Minibinder mutations against a YgjP-like metallopeptidase domain

This site asks a binder to satisfy an exposed β-strand edge and cover aromatic side chains on a neighboring helix, all amid arginines and lysines that are costly to strip of water. The target is a YgjP-like metallopeptidase domain-containing protein from Bacteroidales, and the binder is a 70-residue miniprotein. Nothing here comes from a binding experiment: structures and effects alike are predictions.

Target sequence: MEKIFDDPDTGSVTIRKNVRSRRVTLRVNPRRGVTVSIPYFVPYKAGLEFFLAKKDWVMKVQERQRERIGSEHIPTPEEIEALRKTAKEVLPARLHELAARYSFEYNSVRIKHNSSNWGSCSRKGNINLNLNLVRLPDELRDYVILHELCHLKRPNHGPQFHALLESLCPDHLAKQRALRGYRLY

Starting binder: MSEIAKLMLEAADKILEEVEKSSDGNYATLSLSVRDPDGRTFRFFAEYRYDEDDGEATFTIEKIEEEKKQ

Modelled complex:
């Protein structure tokens, strides 16, 4: 059973009873809005009061969502082409250097532009690097390159992949966290 | 409102407050033991996650055990 509440500040809020769960879940989704799921032993009114008490936190999350997705500068075609030119000069050379240093062999490298990933590596060793990498500090740029090189030997993100990446980049978890602060244009 | 629901929501407030203080703000867990007025001890485990890939924030709390006080 669900009740929908229209809040003037956060938008639509759904309060839902989940009779099979012992969990209270507060979910803030940029597309689906705010949901509070409550077990049967939490009264509906308590779920609504919890949302109202934490409304400021919900609003801060929604602002964070807007800043990461919708508040970004929209690059001009000239800005993108400038980034592409720099990326084509810098990224293949750096990939080659790191691959030689750590004894990786890859099939090809291409500079790509998309909003979904920083890089990729195919099973055949075709490496794609996002032109946005030149916007990163050198250490984060190298982290992404090393991450893709590791896929040449370990295609999946299992324990052996993580051990390999750790050996090349001992602080890779900190760099992964830092990378989350940058947006793809 | 049941006392368990009240205690669960108090625990939820605590971990959300701790996440708000974090500069990272993407992940936190908290385990709390609280005593109700009848002397029973309840443990709650809470998890907060912000998924930077899709922008969804999720906070979940559940009761994980209940013990009588000695």
């Amino acid at each position: 059973m669900e009740k929908i509440f229209d809040d003037p500040d956060t938008g639509s809020v759904t309060i839902r009873k989940n009779v099979r769960s012992r969990r209270v879940t507060l979910r803030v989704n940029p597309r689906r809005g705010v949901t509070v799921s409550i077990p049967y032993f939490v009264p509906y009114k308590a779920g609504l009061e919890f949302f109202l008490a934490k409304k400021d936190w919900v609003m801060k999350v929604q602002e964070r969502q807007r800043e990461r997705i919708g508040s970004e500068h929209i690059p001009t075609p000239e800005e993108i082409e400038a980034l592409r030119k720099t990326a084509k000069e810098v990224l293949p050379a750096r990939l080659h250097e790191l691959a030689a240093r750590y004894s990786f062999e890859y099939n090809s490298v291409r500079i790509k532009h998309n909003s979904s990933n920083w890089g990729s590596c195919s099973r055949k060793g075709n490496i794609n690097l996002n032109l946005n990498l030149v916007r990163l500090p050198d250490e984060l740029r190298d982290y992404v390159i090393l991450h893709e090189l590791c896929h040449l030997k370990r295609p999946n993100h299992g324990p052996q992949f993580h051990a390999l990446l750790e050996s090349l980049c001992p602080d890779h978890l900190a760099k992964q966290r830092a990378l989350r602060g940058y947006r793809l244009y | 409102m049941s006392e368990i629901a009240k205690l669960m929501l108090e625990a939820a407030d605590k971990i959300l407050e701790e996440v708000e203080k974090s500069s990272d703000g993407n992940y936190a867990t908290l385990s709390l033991s609280v005593r109700d007025p009848d002397g029973r001890t309840f443990r709650f485990f809470a998890e907060y996650r912000y998924d930077e890939d899709d922008g969804e924030a999720t906070f979940t709390i559940e009761k994980i055990e209940e013990e009588k006080k000695q």

At the start, the binder's third strand pairs through Ala57, Phe59 and Ile61 with the backbone of target Val28, Leu26 and Val24, respectively. The binder's helix lies against target Phe50, Lys54 and Trp57. Each mutant changes the binder and is compared with the parent sequence, meaning the best design up to that point.

Mutant 1. Leu9→Glu, Ala57→Ser and Glu62→Asp together are predicted to destabilize the complex greatly. In the helix, Leu9 rests on target Phe50, whereas Glu9 lies against target Lys54. In the third strand, Ser57 keeps the backbone pairing but trades alanine's contacts with target Trp57 and Val61 for a hydrogen bond to target Gln65. Asp62 retains the salt bridge to target Arg23. The binder shifts, plausibly because two nonpolar contacts turn polar, though no single mutation can be blamed. The parent sequence stays.

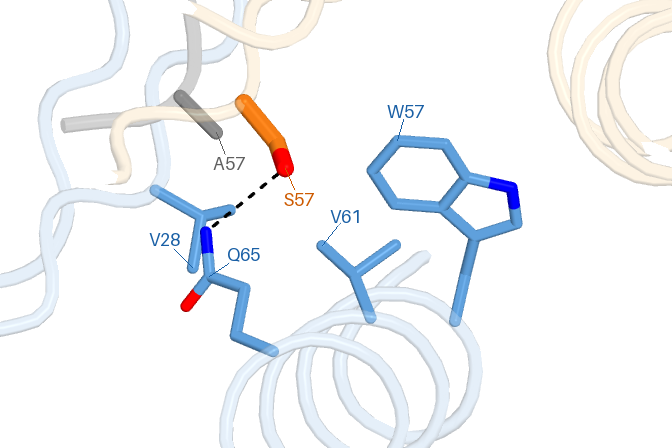
Binder Ala57→Ser with target Val28, Trp57, Val61 and Gln65; in close-ups the old side chain is gray, the new one orange and the target's residues blue. Only one of the repeated predictions is pictured each time, with dashes for its possible hydrogen bonds; only those that persist from model to model count as bonds in the text.

Mutant 2. With Ile4→Leu, Ala5→Asn and Glu56→Lys, the complex is predicted to be destabilized. Helix position 4 has no steady contact either way, and Asn5 only grazes target Ala46 and Glu49. On the third strand, Glu56 forms a salt bridge with target Arg27 and a hydrogen bond with target Asn29, and Lys56 loses both. Reversing a charge beside an arginine is the likeliest cause, although it is not tested alone. The mutations are dropped.

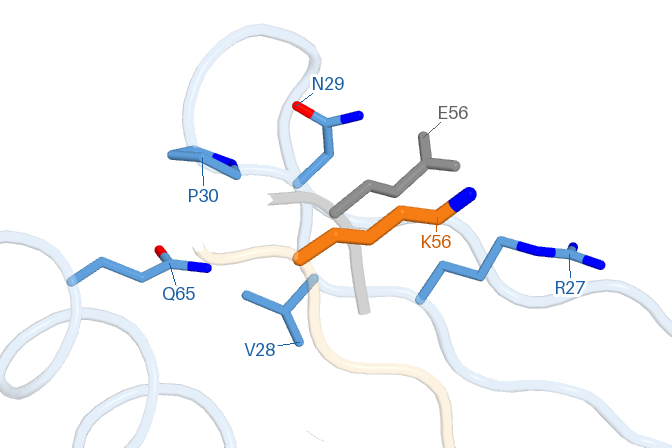
Binder Glu56→Lys with target Arg27, Val28, Asn29, Pro30 and Gln65.

Mutant 3. Ala12→Ser is predicted to leave the stability of the complex about the same. Serine preserves this helix position's contact with target Phe50 and adds a hydrogen bond to target Lys54. The bond may only repay the cost of taking the hydroxyl out of water. Ala12 remains.

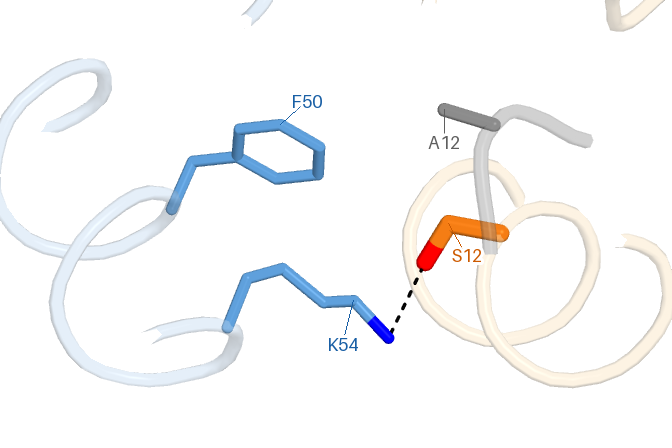
Binder Ala12→Ser with target Phe50 and Lys54.

Mutant 4. Asp54→Glu has no appreciable predicted effect. From the loop before the third strand, aspartate just brushes target Pro30, while the longer glutamate reaches a salt bridge with target Arg31. Elsewhere, binder Glu20 loses its bridge to target Lys60, so the changes may cancel. The parent sequence is kept.

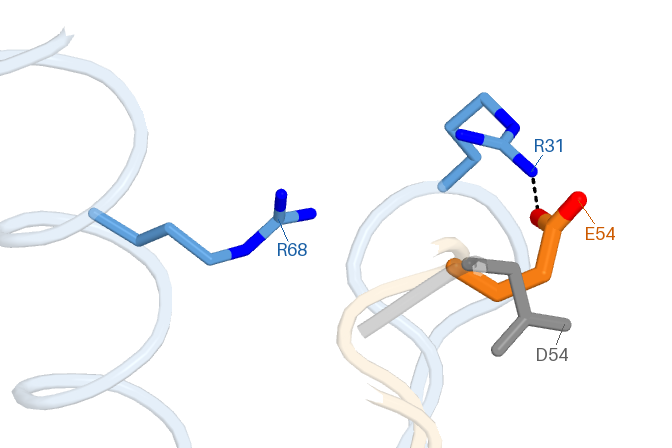
Binder Asp54→Glu with target Arg31 and Arg68, the old binder laid onto the new pose.

Mutant 5. Thr60→Ser is predicted neither to stabilize nor to destabilize the complex. Threonine on the third strand lies against target Arg23. Serine does too, adding a hydrogen bond to it and a contact with target Thr25. Either small hydroxyl side chain appears to suit this polar face of the sheet, and Thr60 stays.

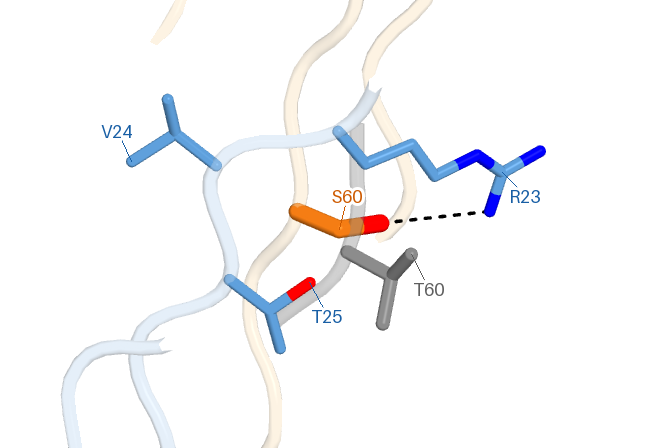
Binder Thr60→Ser with target Arg23, Val24 and Thr25.

Mutant 6. The combination of Tyr48→Lys, Glu56→Pro and Ala57→Leu is predicted to destabilize the complex severely. Tyr48, on the second strand, covers target Trp57, but Lys48 finds no steady partner. Pro56 gives up glutamate's bonds to target Arg27 and Asn29. Leu57 still touches target Trp57, yet loses target Val61 and the backbone pairing with target Val28, and the binder moves. Proline fits β-strands poorly and leucine may be too bulky here, but their shares cannot be separated from that of the lost ring. None is kept.

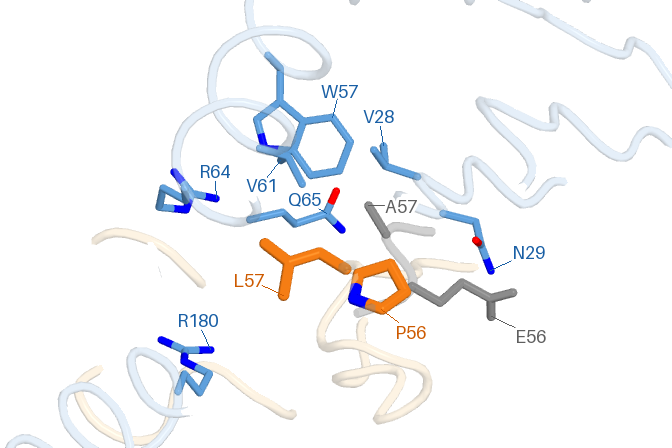
Binder Ala57→Leu and Glu56→Pro with target Val28, Asn29, Trp57, Val61, Arg64, Gln65 and Arg180.

Mutant 7. Ser2→Tyr comes out neutral in the prediction. Near the N-terminus, serine has no steady target contact, and tyrosine only skims target Glu49. The ring probably buries too little surface to matter, and the parent sequence is unchanged.

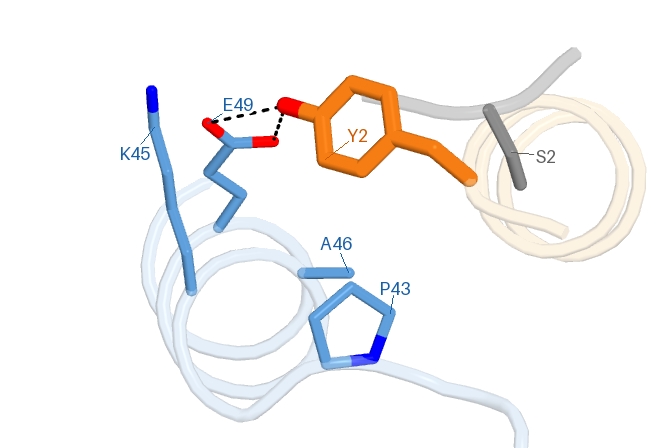
Binder Ser2→Tyr with target Pro43, Lys45, Ala46 and Glu49, the old binder laid onto the new pose.

Mutant 8. Ala5→Tyr, Tyr50→Gln and Phe59→Ser are jointly predicted to destabilize the complex by a wide margin. The mutant cannot be placed on the target with confidence, so its contacts are unknown. In the parent sequence, Ala5 has no steady partner, Tyr50 on the second strand leans on target Arg64, and Phe59 pairs with target Leu26. Losing two aromatic rings could weaken the interface or the binder's own fold. The set is discarded.

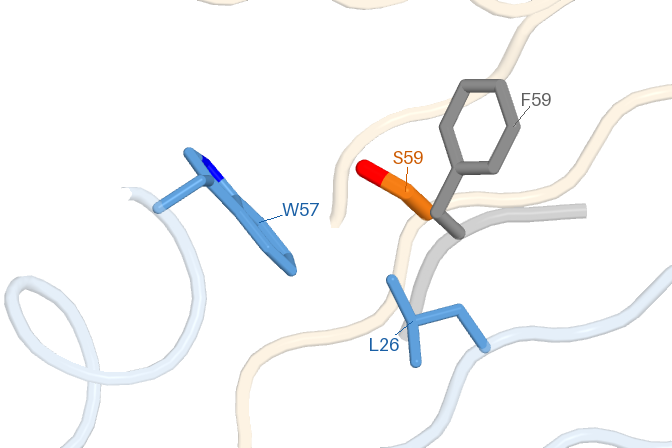
Binder Phe59→Ser with target Leu26 and Trp57, the mutant laid onto the earlier design's pose.

Mutant 9. Ala57→Gly is predicted to destabilize the complex. Glycine maintains the backbone pairing with target Val28 but has no methyl group to fit against target Trp57 and Val61. Other binder residues pick up contacts with both, evidently without making up the loss. The missing methyl and a more flexible strand are both plausible causes. Ala57 is retained.

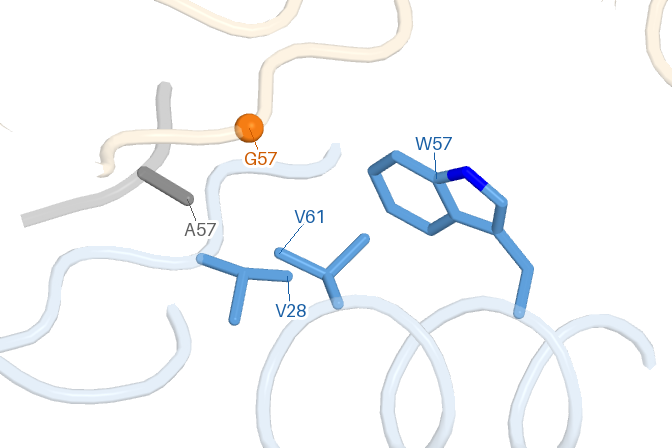
Binder Ala57→Gly with target Val28, Trp57 and Val61.

Mutant 10. For Glu52→Gln, predicted stability is essentially unchanged. This loop residue gives up its salt bridge with target Arg64, instead making backbone-mediated hydrogen bonds with target Arg68 and Leu184. Binder Glu18 also reaches target His157. The charge at position 52 thus seems replaceable by other polar contacts, but the mutation is not adopted.

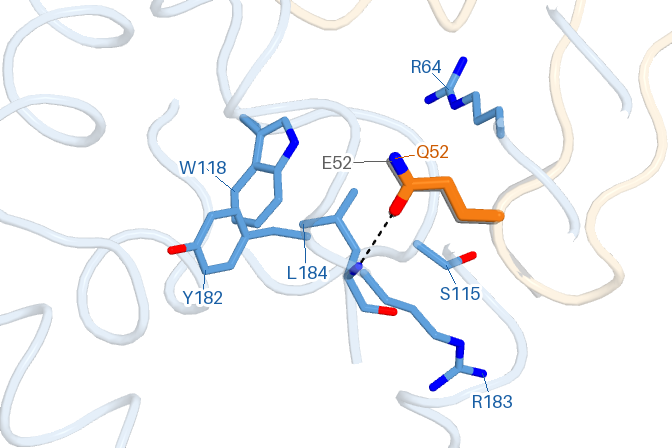
Binder Glu52→Gln with target Arg64, Ser115, Trp118, Tyr182, Arg183 and Leu184, the old binder laid onto the new pose.

Mutant 11. Ser2→Glu makes no real difference to the predicted complex. Neither residue contacts the target steadily. Together with the tyrosine result, this suggests an exposed position that tolerates varied chemistry. Ser2 stays.

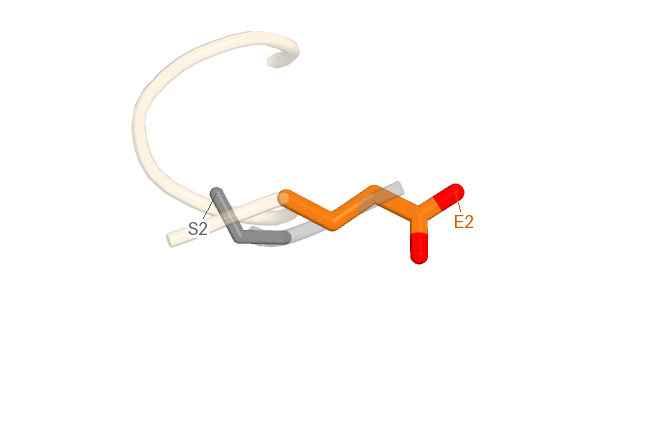
Binder Ser2→Glu, the old binder laid onto the new pose, with no target residue close enough to draw.

Mutant 12. Phe59→Ile is predicted to stabilize the complex. Isoleucine keeps the backbone pairing with target Leu26 and adds side-chain contact with target Trp57. Binder Leu9 gains target Ala53 and Lys54, while binder Glu20 loses its bridge to target Lys60, and binder Gly25 and Asn26 their hydrogen bonds to target Arg64. Phe59 also reaches the tryptophan in mutants 4, 5 and 9, so that contact alone is not the explanation. A compact, β-branched hydrophobic residue may favor the strand and seat the helix better. This mutant becomes the parent sequence.

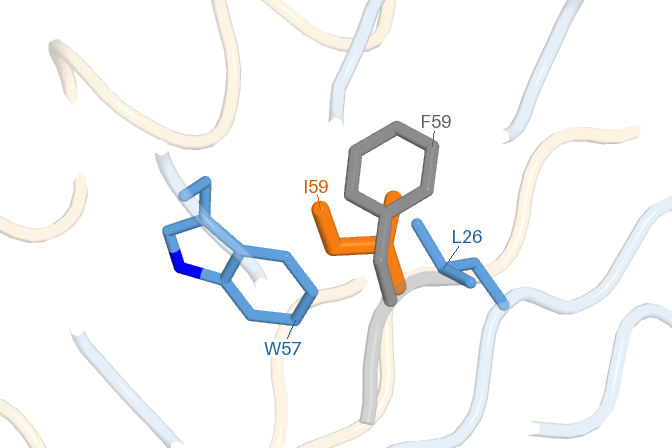
Binder Phe59→Ile with target Leu26 and Trp57.

Mutant 13. Leu16→Glu leaves predicted stability about where it is. Like leucine, glutamate at this helix position lies against target Trp57, and it adds a salt bridge to target Lys54. Its methylenes may supply some of the nonpolar contact, with the ion pair offsetting the cost of desolvating a charge. The parent sequence keeps Leu16.

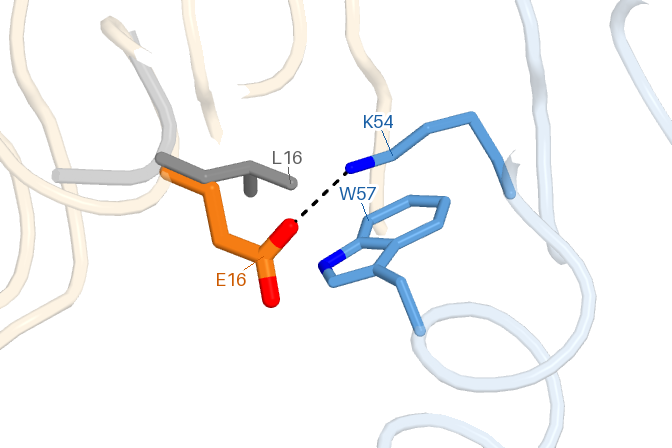
Binder Leu16→Glu with target Lys54 and Trp57, the old binder laid onto the new pose.

Mutant 14. Ile61→Val is predicted to have little effect on the complex. Both residues pair with the backbone of target Val24, and both are β-branched and nonpolar, which probably makes them interchangeable on this strand. Ile61 is left in place.

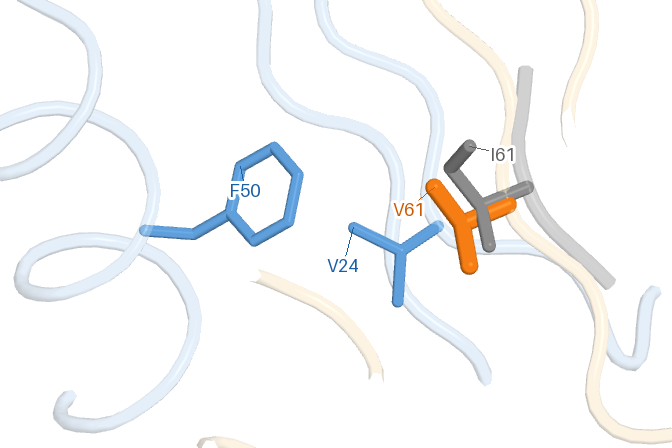
Binder Ile61→Val with target Val24 and Phe50.

Mutant 15. Strong destabilization is predicted for Glu20→Ile, Ser23→Asn and Ile59→Thr together. Helix position 20 has no steady contact before or after, and Asn23, in the following loop, comes only marginally into contact with target Arg180. Thr59 keeps the pairing with target Leu26 and still touches target Trp57, but the binder shifts and its Asp53 loses a backbone hydrogen bond to target Arg68. These contacts do not readily explain so large an effect. A hydroxyl among nonpolar side chains is one possible cause, untested alone. The parent sequence stands.

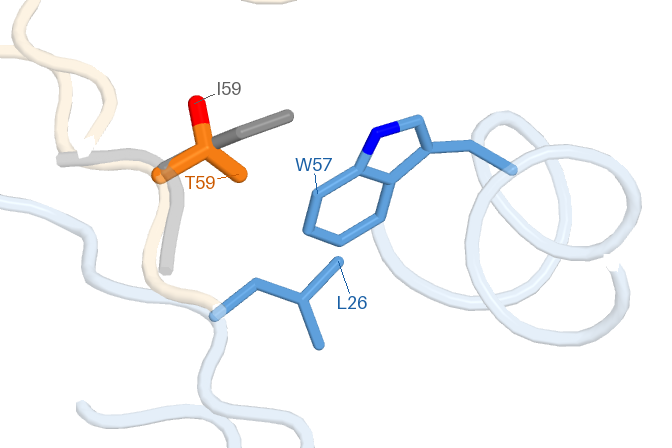
Binder Ile59→Thr with target Leu26 and Trp57, the old binder laid onto the new pose.

Mutant 16. Leu16→Glu, Asp54→Thr and Ile64→Leu together are predicted to stabilize the complex. Glu16 again bridges to target Lys54 while resting on target Trp57. In the loop, Thr54 makes a backbone hydrogen bond to target Arg68, which aspartate only brushes. Leu64, beyond the third strand, grazes target Arg22, where isoleucine has no steady contact. The pose shifts, and binder Met1, Ile4 and Glu18 gain target Glu49, Phe41 and His157, respectively. Since Leu16→Glu is neutral alone, the gain presumably involves one or both of the others, perhaps in concert with it. All three are carried forward.

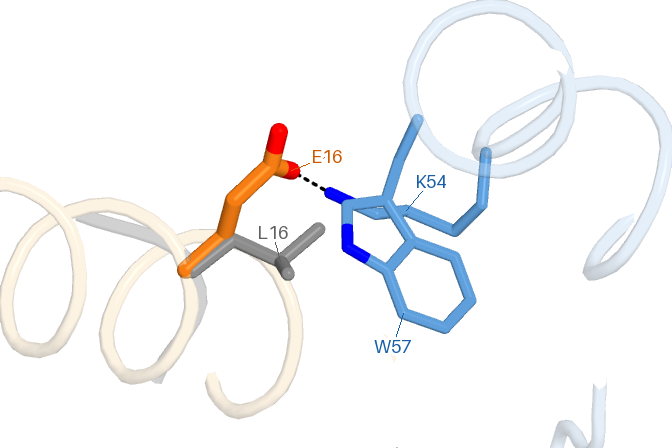
Binder Leu16→Glu with target Lys54 and Trp57, the old binder laid onto the new pose.

Mutant 16 is the best design overall, differing from the start by Leu16→Glu, Asp54→Thr, Phe59→Ile and Ile64→Leu. Its interface is modelled with confidence, and its complex is predicted to be far more stable than the starting one.

Final binder: MSEIAKLMLEAADKIEEEVEKSSDGNYATLSLSVRDPDGRTFRFFAEYRYDEDTGEATITIEKLEEEKKQ

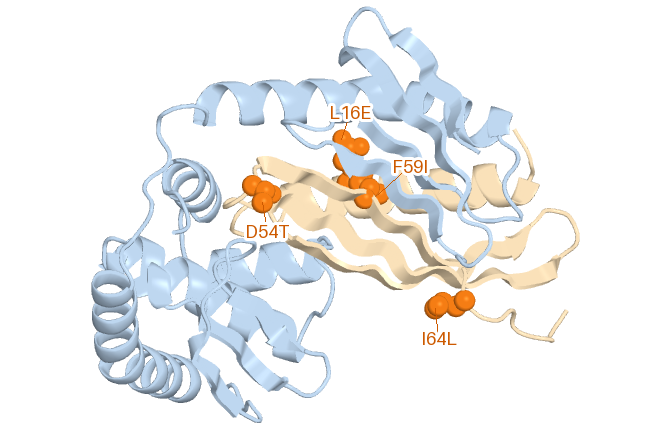
The whole final complex, with the target pale blue, the binder pale orange and the side chains that differ from the start as orange spheres.

The predictions favor a binder that pairs with target Val24, Leu26 and Val28 through positions 61, 59 and 57 and presents nonpolar side chains there. Single mutations support alanine over glycine at 57, isoleucine over phenylalanine at 59, and either isoleucine or valine at 61. In the final model, binder Leu9 and Ala12 cover target Phe50, and binder Tyr48 helps cover target Trp57. Around them, acidic binder residues meet basic target ones: Asp13 and Glu16 at Lys54, Glu56 at Arg27, and Glu62 at Arg23.

On the weaker evidence of combined mutations, the predictions argue against polar residues at binder positions 9 and 59, serine or leucine at 57, lysine or proline at 56, and removal of the tyrosines at 48 and 50. Binder position 2 is tolerant, and an extra hydrogen bond or salt bridge at 12, 16, 54 or 60 brings no predicted gain by itself.